# Side-chain changes in a minibinder against PhnH

The target was the phosphonate C-P lyase system protein PhnH from Desulfovibrionaceae.

Target sequence: MSDQQCSRLSWTDPVGQAQQVFRLALTALSRPAQAHTFEPGPVDAAADELPAGLSPELAALALALCDNETTVWLAPGLDTEDVRTWFRFHCGTVLVAEPDRAAFAFVPGVEALPDLCCFHQGEAEYPDRSTTICLGGVEERETAAITASGPGIVGNCDFSCRMPAGFLAQWQRNHEQFPLGVDMLLCGPGRLTGLPRTTCLSPAADEVSQCM

Starting sequence of the 74-residue minibinder: NESSSKEAKKQWAKFLLKKFARWFKRQNGLSDDDFDIDDFLDDDDDDDDDDDEELREKLSFLREAFDDILSDYN

Predicted structure:
């Protein structure tokens, strides 16, 4: 009867859906290294209603976290006219050409992820102003090669996200910068994993825990 | 130590909420004068203020998220 078929891609309940995604992002960063599940609504999108390269999970994070006071950097693969138009129209963000000026960076897949040192590392008095990197297309390994520990993790746990070669060394340098450094939100289909700068990543030890 | 891990988790919850506080204030029409996230998170004292019922409802999801994060640490 009603023409209230609102764009699910523009969210029909933007406050409620933004709260769901914001709470998920906070939970993922507070309980890092493990996957958390998106509610279906925020990530429901017809494939032809998002510009190429922008996954529903990245779109949900952008809609929830970015506004007209937020600087956004788009990595190669997302820095197209269609994606820039989408961000300006739906989020109203300030798009920046350089990653070290970004409050949020959006990266479509691991192949487009620059060295972490390229982003805004924060400042001693305002470490929360560093870049939050939203990385899409993240796949999980069947066998964990990396162990995670730190605040929000009891003991240690497996870190199963597939990351590019050299990432572990980059992350260790990022971790050692505390209180400076960047944080990451890793998106797979329907899932979100947080990696705050305080999370320590190590290669899975040759001496595997005996509790296995 | 387990007690130092619990305090570190509380500090991380505060840091994470500050990281996203700008979004929350915008969504709820709040300014720094209306809402200070540090005071909100450190408010364990008895702050019974009925005049702020509408604000309390807007903040309830943040309080729940903060409590959930802290309660998950064993």

All structures and outcomes were computed rather than measured, with each effect judged by comparing predicted interfaces.

## Candidate 1: Phe15→Ile

Phe15, in the binder's first helix, rested against target Pro127. With isoleucine in its place, predicted binding was stronger than for the starting design. Ile15 kept that contact and added target Asp128, Phe178 and Pro179, while binder Gln11 reached target Phe178 and binder Lys18 reached target Asp128. The compact, branched side chain probably fitted between these target segments better than a flat ring. The change was carried forward.

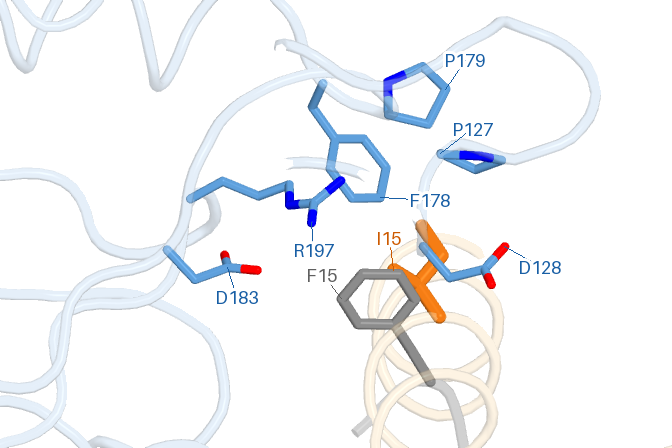
Phe15→Ile, with the old side chain in gray, the new one in orange, and target residues including Pro127, Asp128, Phe178 and Pro179 in blue. Each close-up shows one of several predicted models, with close polar atoms joined by dashes; the text goes by what most predictions agree on, which may be fewer bonds.

## Candidate 2: Phe20→Ile

Binder Phe20, in the first helix, covered a hydrophobic patch of target Phe22, Ala25, Leu26 and Leu29. The computed verdict on isoleucine was that it made little difference against the best design so far. Ile20 touched only target Phe22 and Leu26, but binder Trp23 picked up target Leu29, which may have compensated. Phe20 was retained.

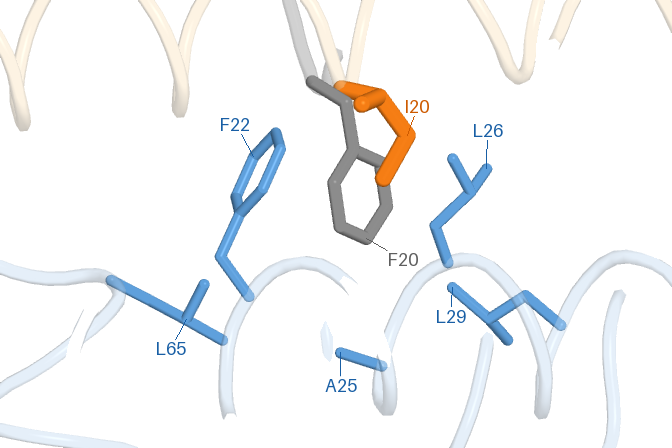
Phe20→Ile beside target Phe22, Ala25, Leu26 and Leu29.

## Candidate 3: Lys18→Arg + Arg22→Glu

In the binder's first helix, Lys18 lay against target Asp128. Binder Arg22 formed a salt bridge with that aspartate and a hydrogen bond to its backbone, but also sat near the positive target Arg129. After both changes, the modelled complex held together about as well as before. Arg18 still touched the aspartate, whereas Glu22 had no steady partner. Relief of repulsion may have offset the lost bonds. Neither change was kept.

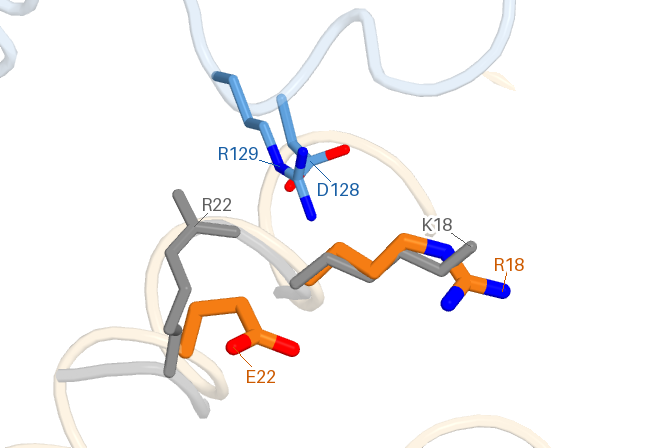
Lys18→Arg + Arg22→Glu beside target Asp128 and Arg129.

## Candidate 4: Leu16→Glu + Asp72→Met

Leu16, in the binder's first helix, touched target Leu26, Leu29 and Ser30, while Asp72, in its third helix, formed a salt bridge with target Arg31. With both changes in place, predicted binding was weaker than for the best design so far. Glu16 lost the leucine's contacts and lay near the negative target Asp183. Met72 exchanged the salt bridge for packing against target Ser30, Arg31 and Gly152. An acid beside both a hydrophobic patch and another acid was the likelier cause, although neither change was tested alone. Both were discarded.

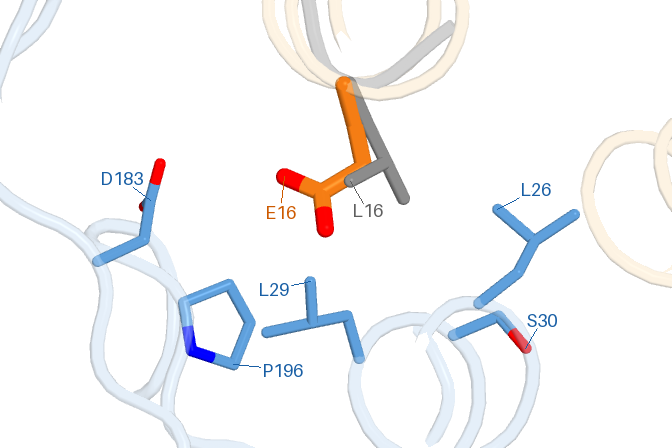
Leu16→Glu among target Leu26, Leu29, Ser30 and Asp183.

## Candidate 5: Gln11→Glu

Binder Gln11, in the first helix, leaned on target Phe178. Glutamate here was predicted to be inconsequential. Glu11 touched the same ring, suggesting that the contact depended on the shape the two side chains share more than on charge. Gln11 stayed.

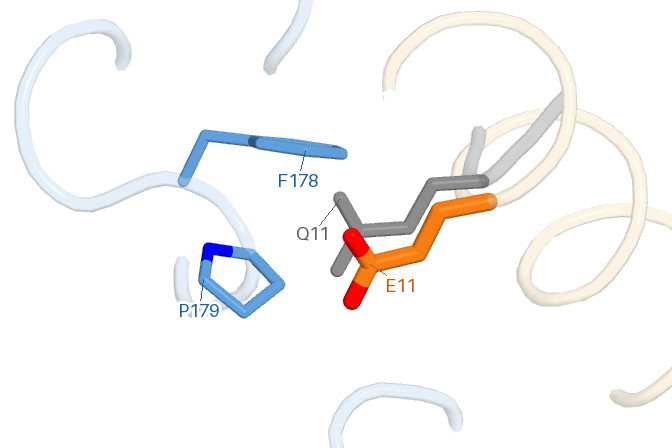
Gln11→Glu beside target Phe178 and Pro179.

## Candidate 6: Leu16→Glu + Phe61→Arg

Binder Leu16 met target Leu26, Leu29 and Ser30, and Phe61, in the binder's third helix, met target Phe22, Arg23 and Leu26. Owing to the two changes, the predicted complex weakened greatly. The binder could not be placed reliably, so no new contacts could be assigned. Charging two residues that faced a largely hydrophobic helix probably disrupted the packing, and the pair was dropped.

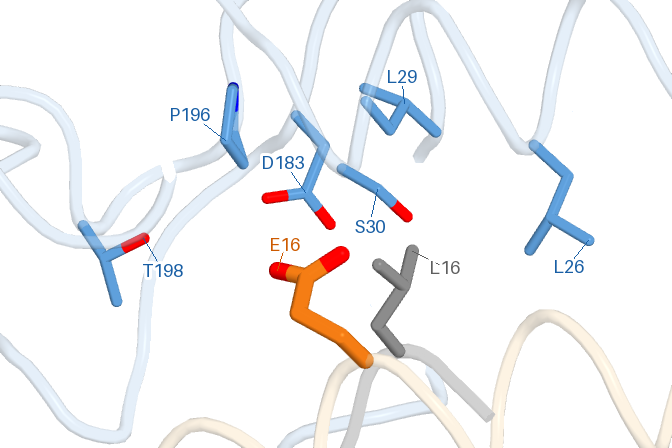
Leu16→Glu with target Leu26, Leu29, Ser30 and Asp183.

## Candidate 7: Trp12→Tyr

Binder Trp12, in the first helix, contacted target Phe178, Asp183, Pro196, Arg197 and Thr198. With tyrosine in place, predicted binding was about the same as for the best design so far. Tyr12 kept all these partners except Asp183, so a smaller aromatic ring apparently covered the loops adequately. Trp12 was retained.

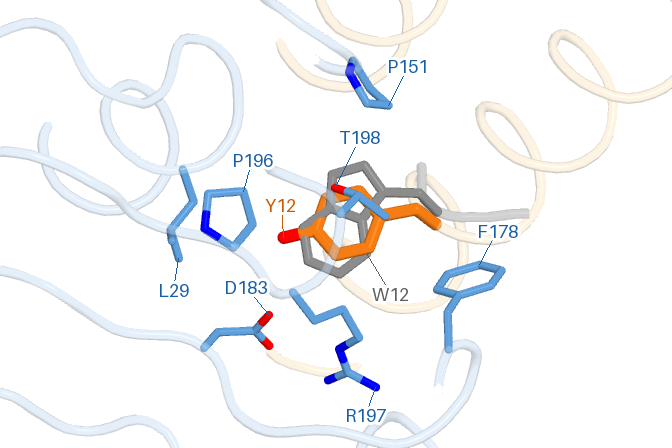
Trp12→Tyr among target Phe178, Asp183, Pro196, Arg197 and Thr198.

## Candidate 8: Ile15→Trp

Binder Ile15 sat among target Pro127, Asp128, Phe178 and Pro179. The tryptophan variant was assessed, and the predicted effect was detrimental. Trp15 touched the same residues, but the binder shifted, and its Gln11, Trp12 and Leu16 lost contact with target Phe178, Asp183 and Ser30, respectively. Like the original phenylalanine, the large ring seemed to keep its neighbors from seating closely. Ile15 stayed.

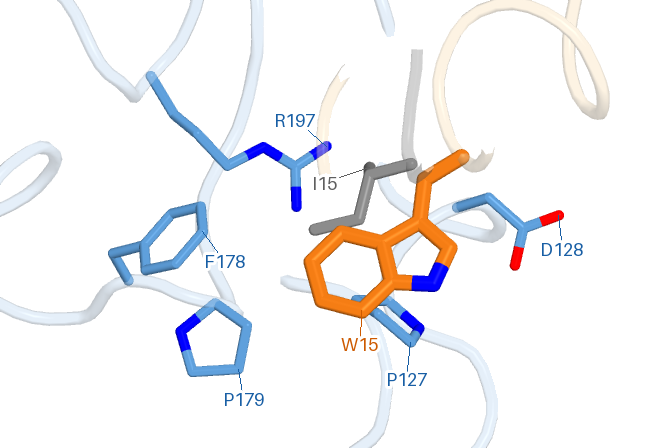
Ile15→Trp among target Pro127, Asp128, Phe178 and Pro179.

## Candidate 9: Ser5→Glu + Ala8→Tyr

Early in the binder's first helix, Ser5 had no steady partner and Ala8 only grazed target Phe178. Owing to these changes, the predicted complex strengthened. Tyr8 reached target Pro151, Phe178 and Thr198, and binder Trp12 gained a hydrogen bond to that threonine. Glu5 made no lasting contact. The ring's coverage of loops beyond alanine's reach was the plausible explanation, though it was not tested separately. Both changes were carried forward.

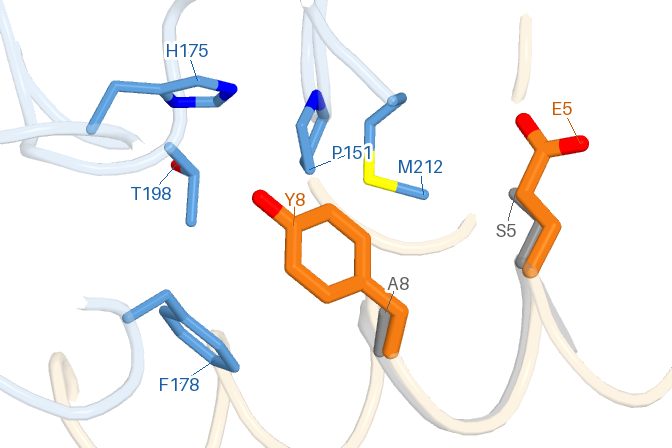
Ser5→Glu + Ala8→Tyr with target Pro151, His175, Phe178 and Thr198.

## Candidate 10: Asp39→Lys

Asp39, in the binder's second helix, had no steady contact with the target. With lysine in place, expected binding was about equal to that of the best design so far. Lys39 found no partner either, so the charge reversal was probably too remote to matter. It was not kept.

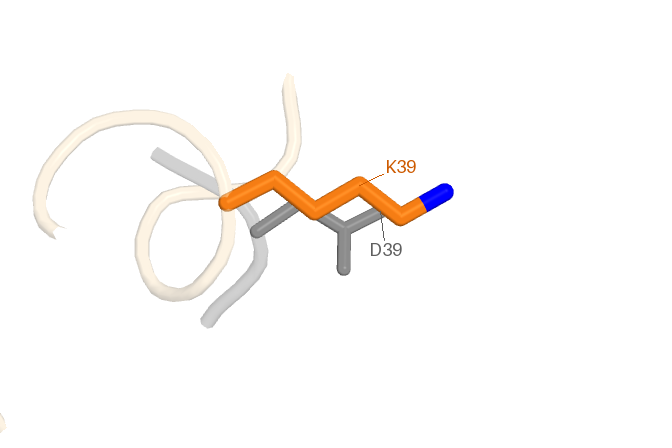
Asp39→Lys, with no target residue near enough to be drawn.

## Candidate 11: Gln11→Glu + Asp68→Ile

Binder Gln11 touched target Phe178, and Asp68, in the binder's third helix, lay against target Arg31 in a salt bridge. The computed verdict on the pair was neutral. Glu11 kept its contact, while Ile68 packed against target Ser30 and Arg31, perhaps making up for the lost ion pair. Neither change was adopted.

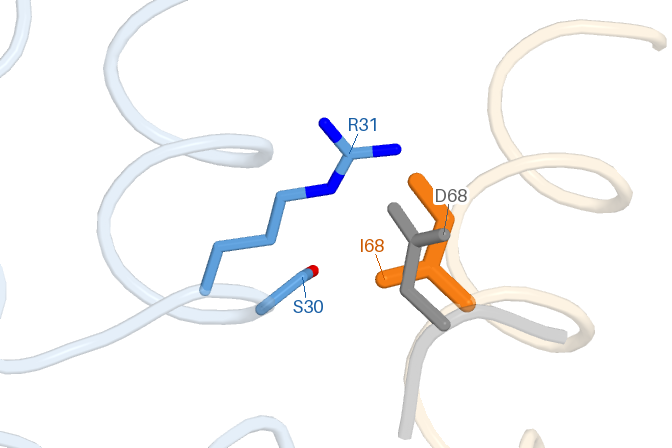
Asp68→Ile beside target Ser30 and Arg31.

## Candidate 12: Leu16→Arg + Ile69→Leu

Binder Leu16 now touched target Leu26 and Leu29, and Ile69, in the binder's third helix, touched target Ser30. Owing to the paired changes, the modelled complex weakened sharply. No dependable arrangement emerged from which to read contacts. A long, charged arginine against the target's leucines seemed more disruptive than the conservative change at position 69, but their effects could not be separated. Both were rejected.

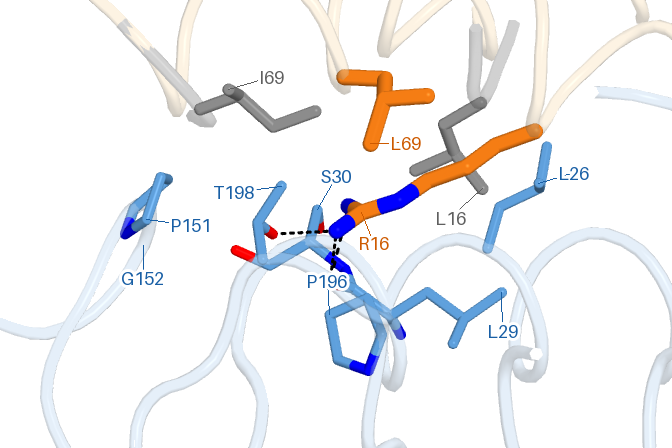
Leu16→Arg + Ile69→Leu with target Leu26, Leu29 and Ser30.

## Candidate 13: Gln11→His + Gln27→Lys

In the binder's first helix, Gln11 rested on target Phe178, while binder Gln27 just brushed target Ala64. With histidine and lysine in place, predicted binding was stronger than for the best design so far. His11 touched both target Phe178 and Pro179. Lys27 donated hydrogen bonds to the backbone of target Leu63 and Cys66, and its own backbone bonded to target Asp67, although binder Arg26 lost its salt bridge to that aspartate. Lysine suits the free carbonyl groups at a helix end, and a histidine ring can stack on proline, so either change may have helped. Both were carried forward.

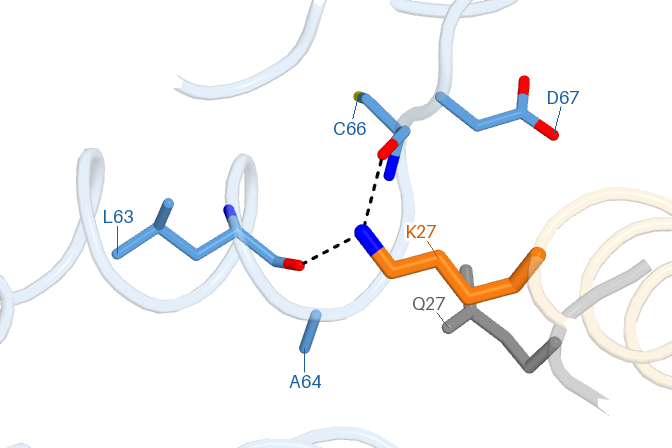
Gln27→Lys beside target Leu63, Ala64, Cys66 and Asp67.

## Candidate 14: Leu62→Lys + Tyr73→His

In the binder's third helix, Leu62 touched target Phe22. Binder Tyr73 lay against target Ser30, Pro151 and Gly152 and hydrogen-bonded to the serine's backbone. This variant was predicted to be strongly detrimental. Lys62 made no steady contact, His73 touched only target Ile153, and binder Phe61 and Ala65 lost contacts too. The third helix appeared to have loosened along its length, though neither change could be blamed alone. Both were discarded.

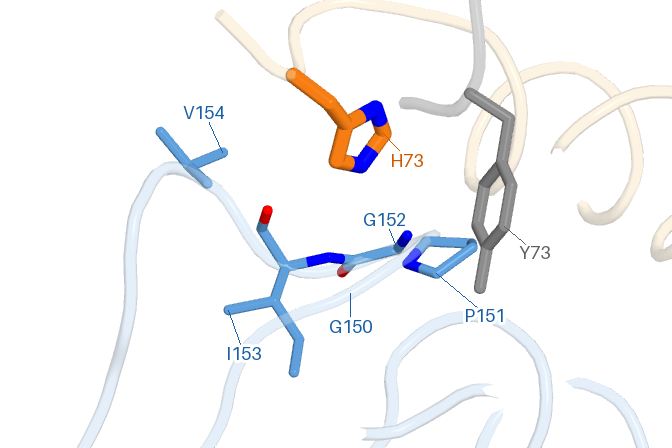
Tyr73→His near target Pro151, Gly152 and Ile153, with the old binder laid onto the new pose.

## Candidate 15: Phe24→Glu

Binder Phe24, in the first helix, lay against target Phe22. Owing to this single change, the predicted complex weakened greatly. Glu24 still touched the ring, but binder Arg22 lost its packing and backbone hydrogen bond with target Asp128. A carboxylate is costly to remove from water and was probably a poor substitute for ring-to-ring packing. Phe24 was retained.

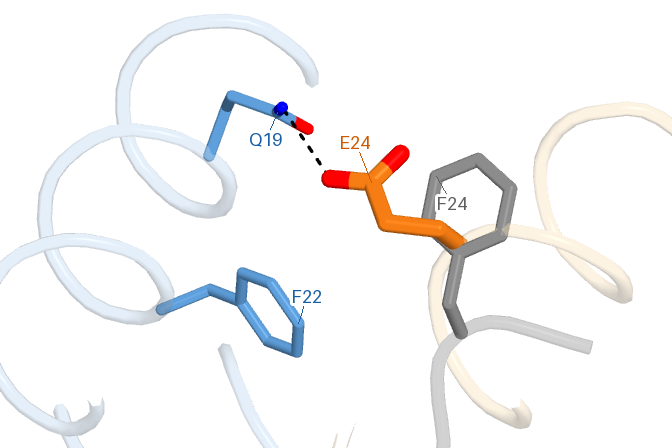
Phe24→Glu beside target Gln19 and Phe22.

## Candidate 16: Ile15→Met + Phe66→Tyr

Binder Ile15 contacted target Pro127, Asp128, Phe178 and Pro179, and Phe66, in the binder's third helix, contacted target Leu26. With both changes in place, predicted binding was far weaker than for the best design so far. Met15 kept only target Asp128, Tyr66 had no steady partner, and binder His11, Trp12 and Lys18 also lost contacts. Flexible methionine may have filled its site poorly, or the added hydroxyl may have been unwelcome in hydrophobic surroundings. Neither change was kept.

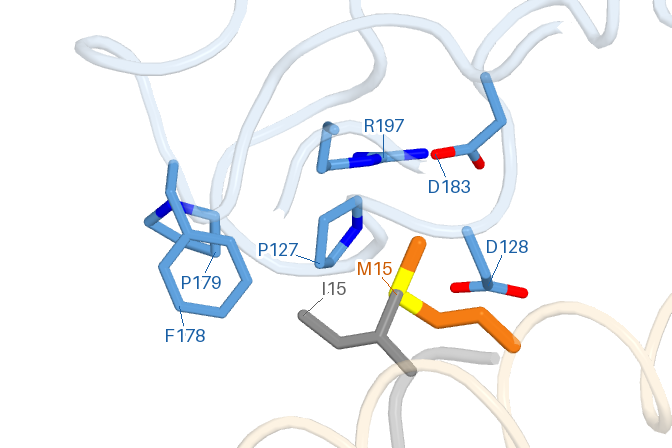
Ile15→Met with target Pro127, Asp128, Phe178 and Pro179.

## Candidate 17: Asp72→Ile + Tyr73→Phe

Binder Asp72 formed a salt bridge with target Arg31, while binder Tyr73 touched target Ser30, Pro151 and Gly152 and bonded to the serine's backbone. The computed effect of the pair was inconsequential. Ile72 packed against target Arg31, and Phe73 stayed on target Ser30 and Pro151. Both polar links were apparently dispensable when packing remained. The changes were not adopted.

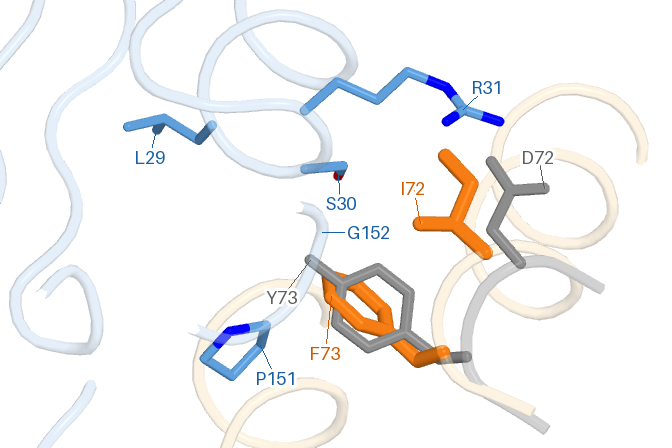
Asp72→Ile + Tyr73→Phe beside target Ser30, Arg31, Pro151 and Gly152.

## Candidate 18: Leu16→Tyr + Lys19→Asn

Binder Leu16 touched target Leu26, Leu29 and Ser30. One helical turn away, binder Lys19 touched target Asp128, hydrogen-bonded to target Ser130 and Thr132, and formed a salt bridge with target Asp183. Owing to the two changes, the modelled complex weakened severely. Its arrangement was too uncertain for contacts to explain the loss. Tyrosine may have crowded the leucine's site, and short, neutral asparagine was unlikely to replace the lysine's bonds. Both were rejected.

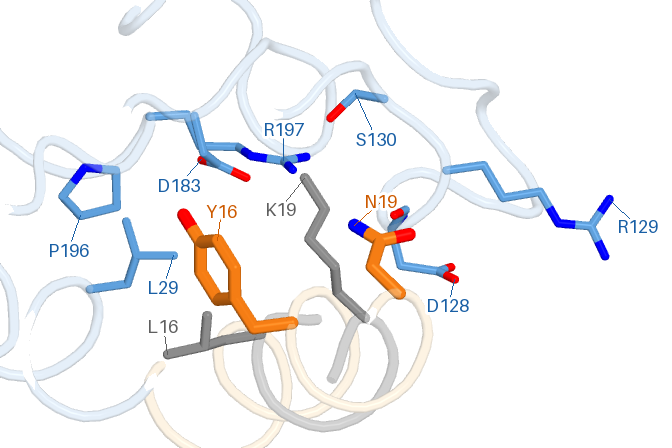
Leu16→Tyr + Lys19→Asn laid onto the earlier design's pose, near target Leu29, Asp128, Ser130 and Asp183.

## The final design

The best design overall was candidate 13, which carried Ser5→Glu + Ala8→Tyr + Gln11→His + Phe15→Ile + Gln27→Lys. Its predicted binding was far stronger than that of the starting design, and its interface was modelled with confidence.

Final sequence: NESSEKEYKKHWAKILLKKFARWFKRKNGLSDDDFDIDDFLDDDDDDDDDDDEELREKLSFLREAFDDILSDYN

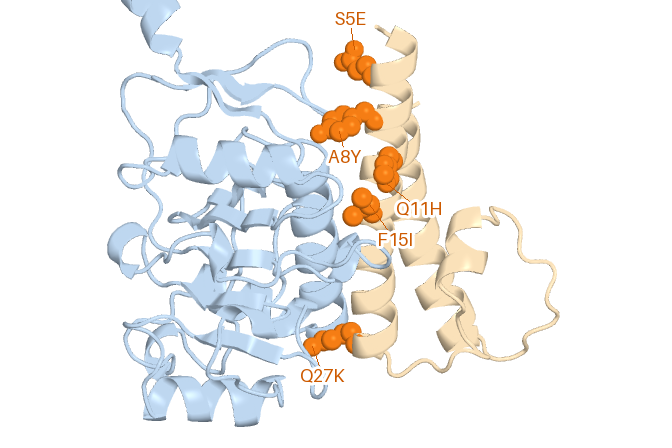
The whole final complex, with the target in pale blue, the binder in pale orange, and side chains that differ from the start as orange spheres.

## What the predictions favored against PhnH

The predictions favored hydrophobic cover for target Phe22, Leu26 and Leu29, supplied by binder Leu16, Phe20, Phe24, Phe61, Leu62, Phe66 and Ile69. Isoleucine was tolerated at position 20, but every candidate that put a charge into this group fared worse, although only Phe24→Glu isolated the effect.

Around target Phe178, the preferred binder had compact, branched isoleucine at position 15 and tryptophan or tyrosine at 12. Tyr8 and His11 extended this surface, each as part of a favorable pair of changes. Polar anchoring came from binder Lys19, facing target Ser130, Thr132 and Asp183, and binder Lys27, facing the backbone of target Leu63 and Cys66, though neither position was varied alone.

The salt bridges from binder positions 22, 68 and 72 could be given up at little predicted cost in the combinations tried. The clearest things to avoid were charge on the hydrophobic face and a bulky ring at position 15. Replacing Leu16 also looked risky, since every pair of changes that did so weakened predicted binding.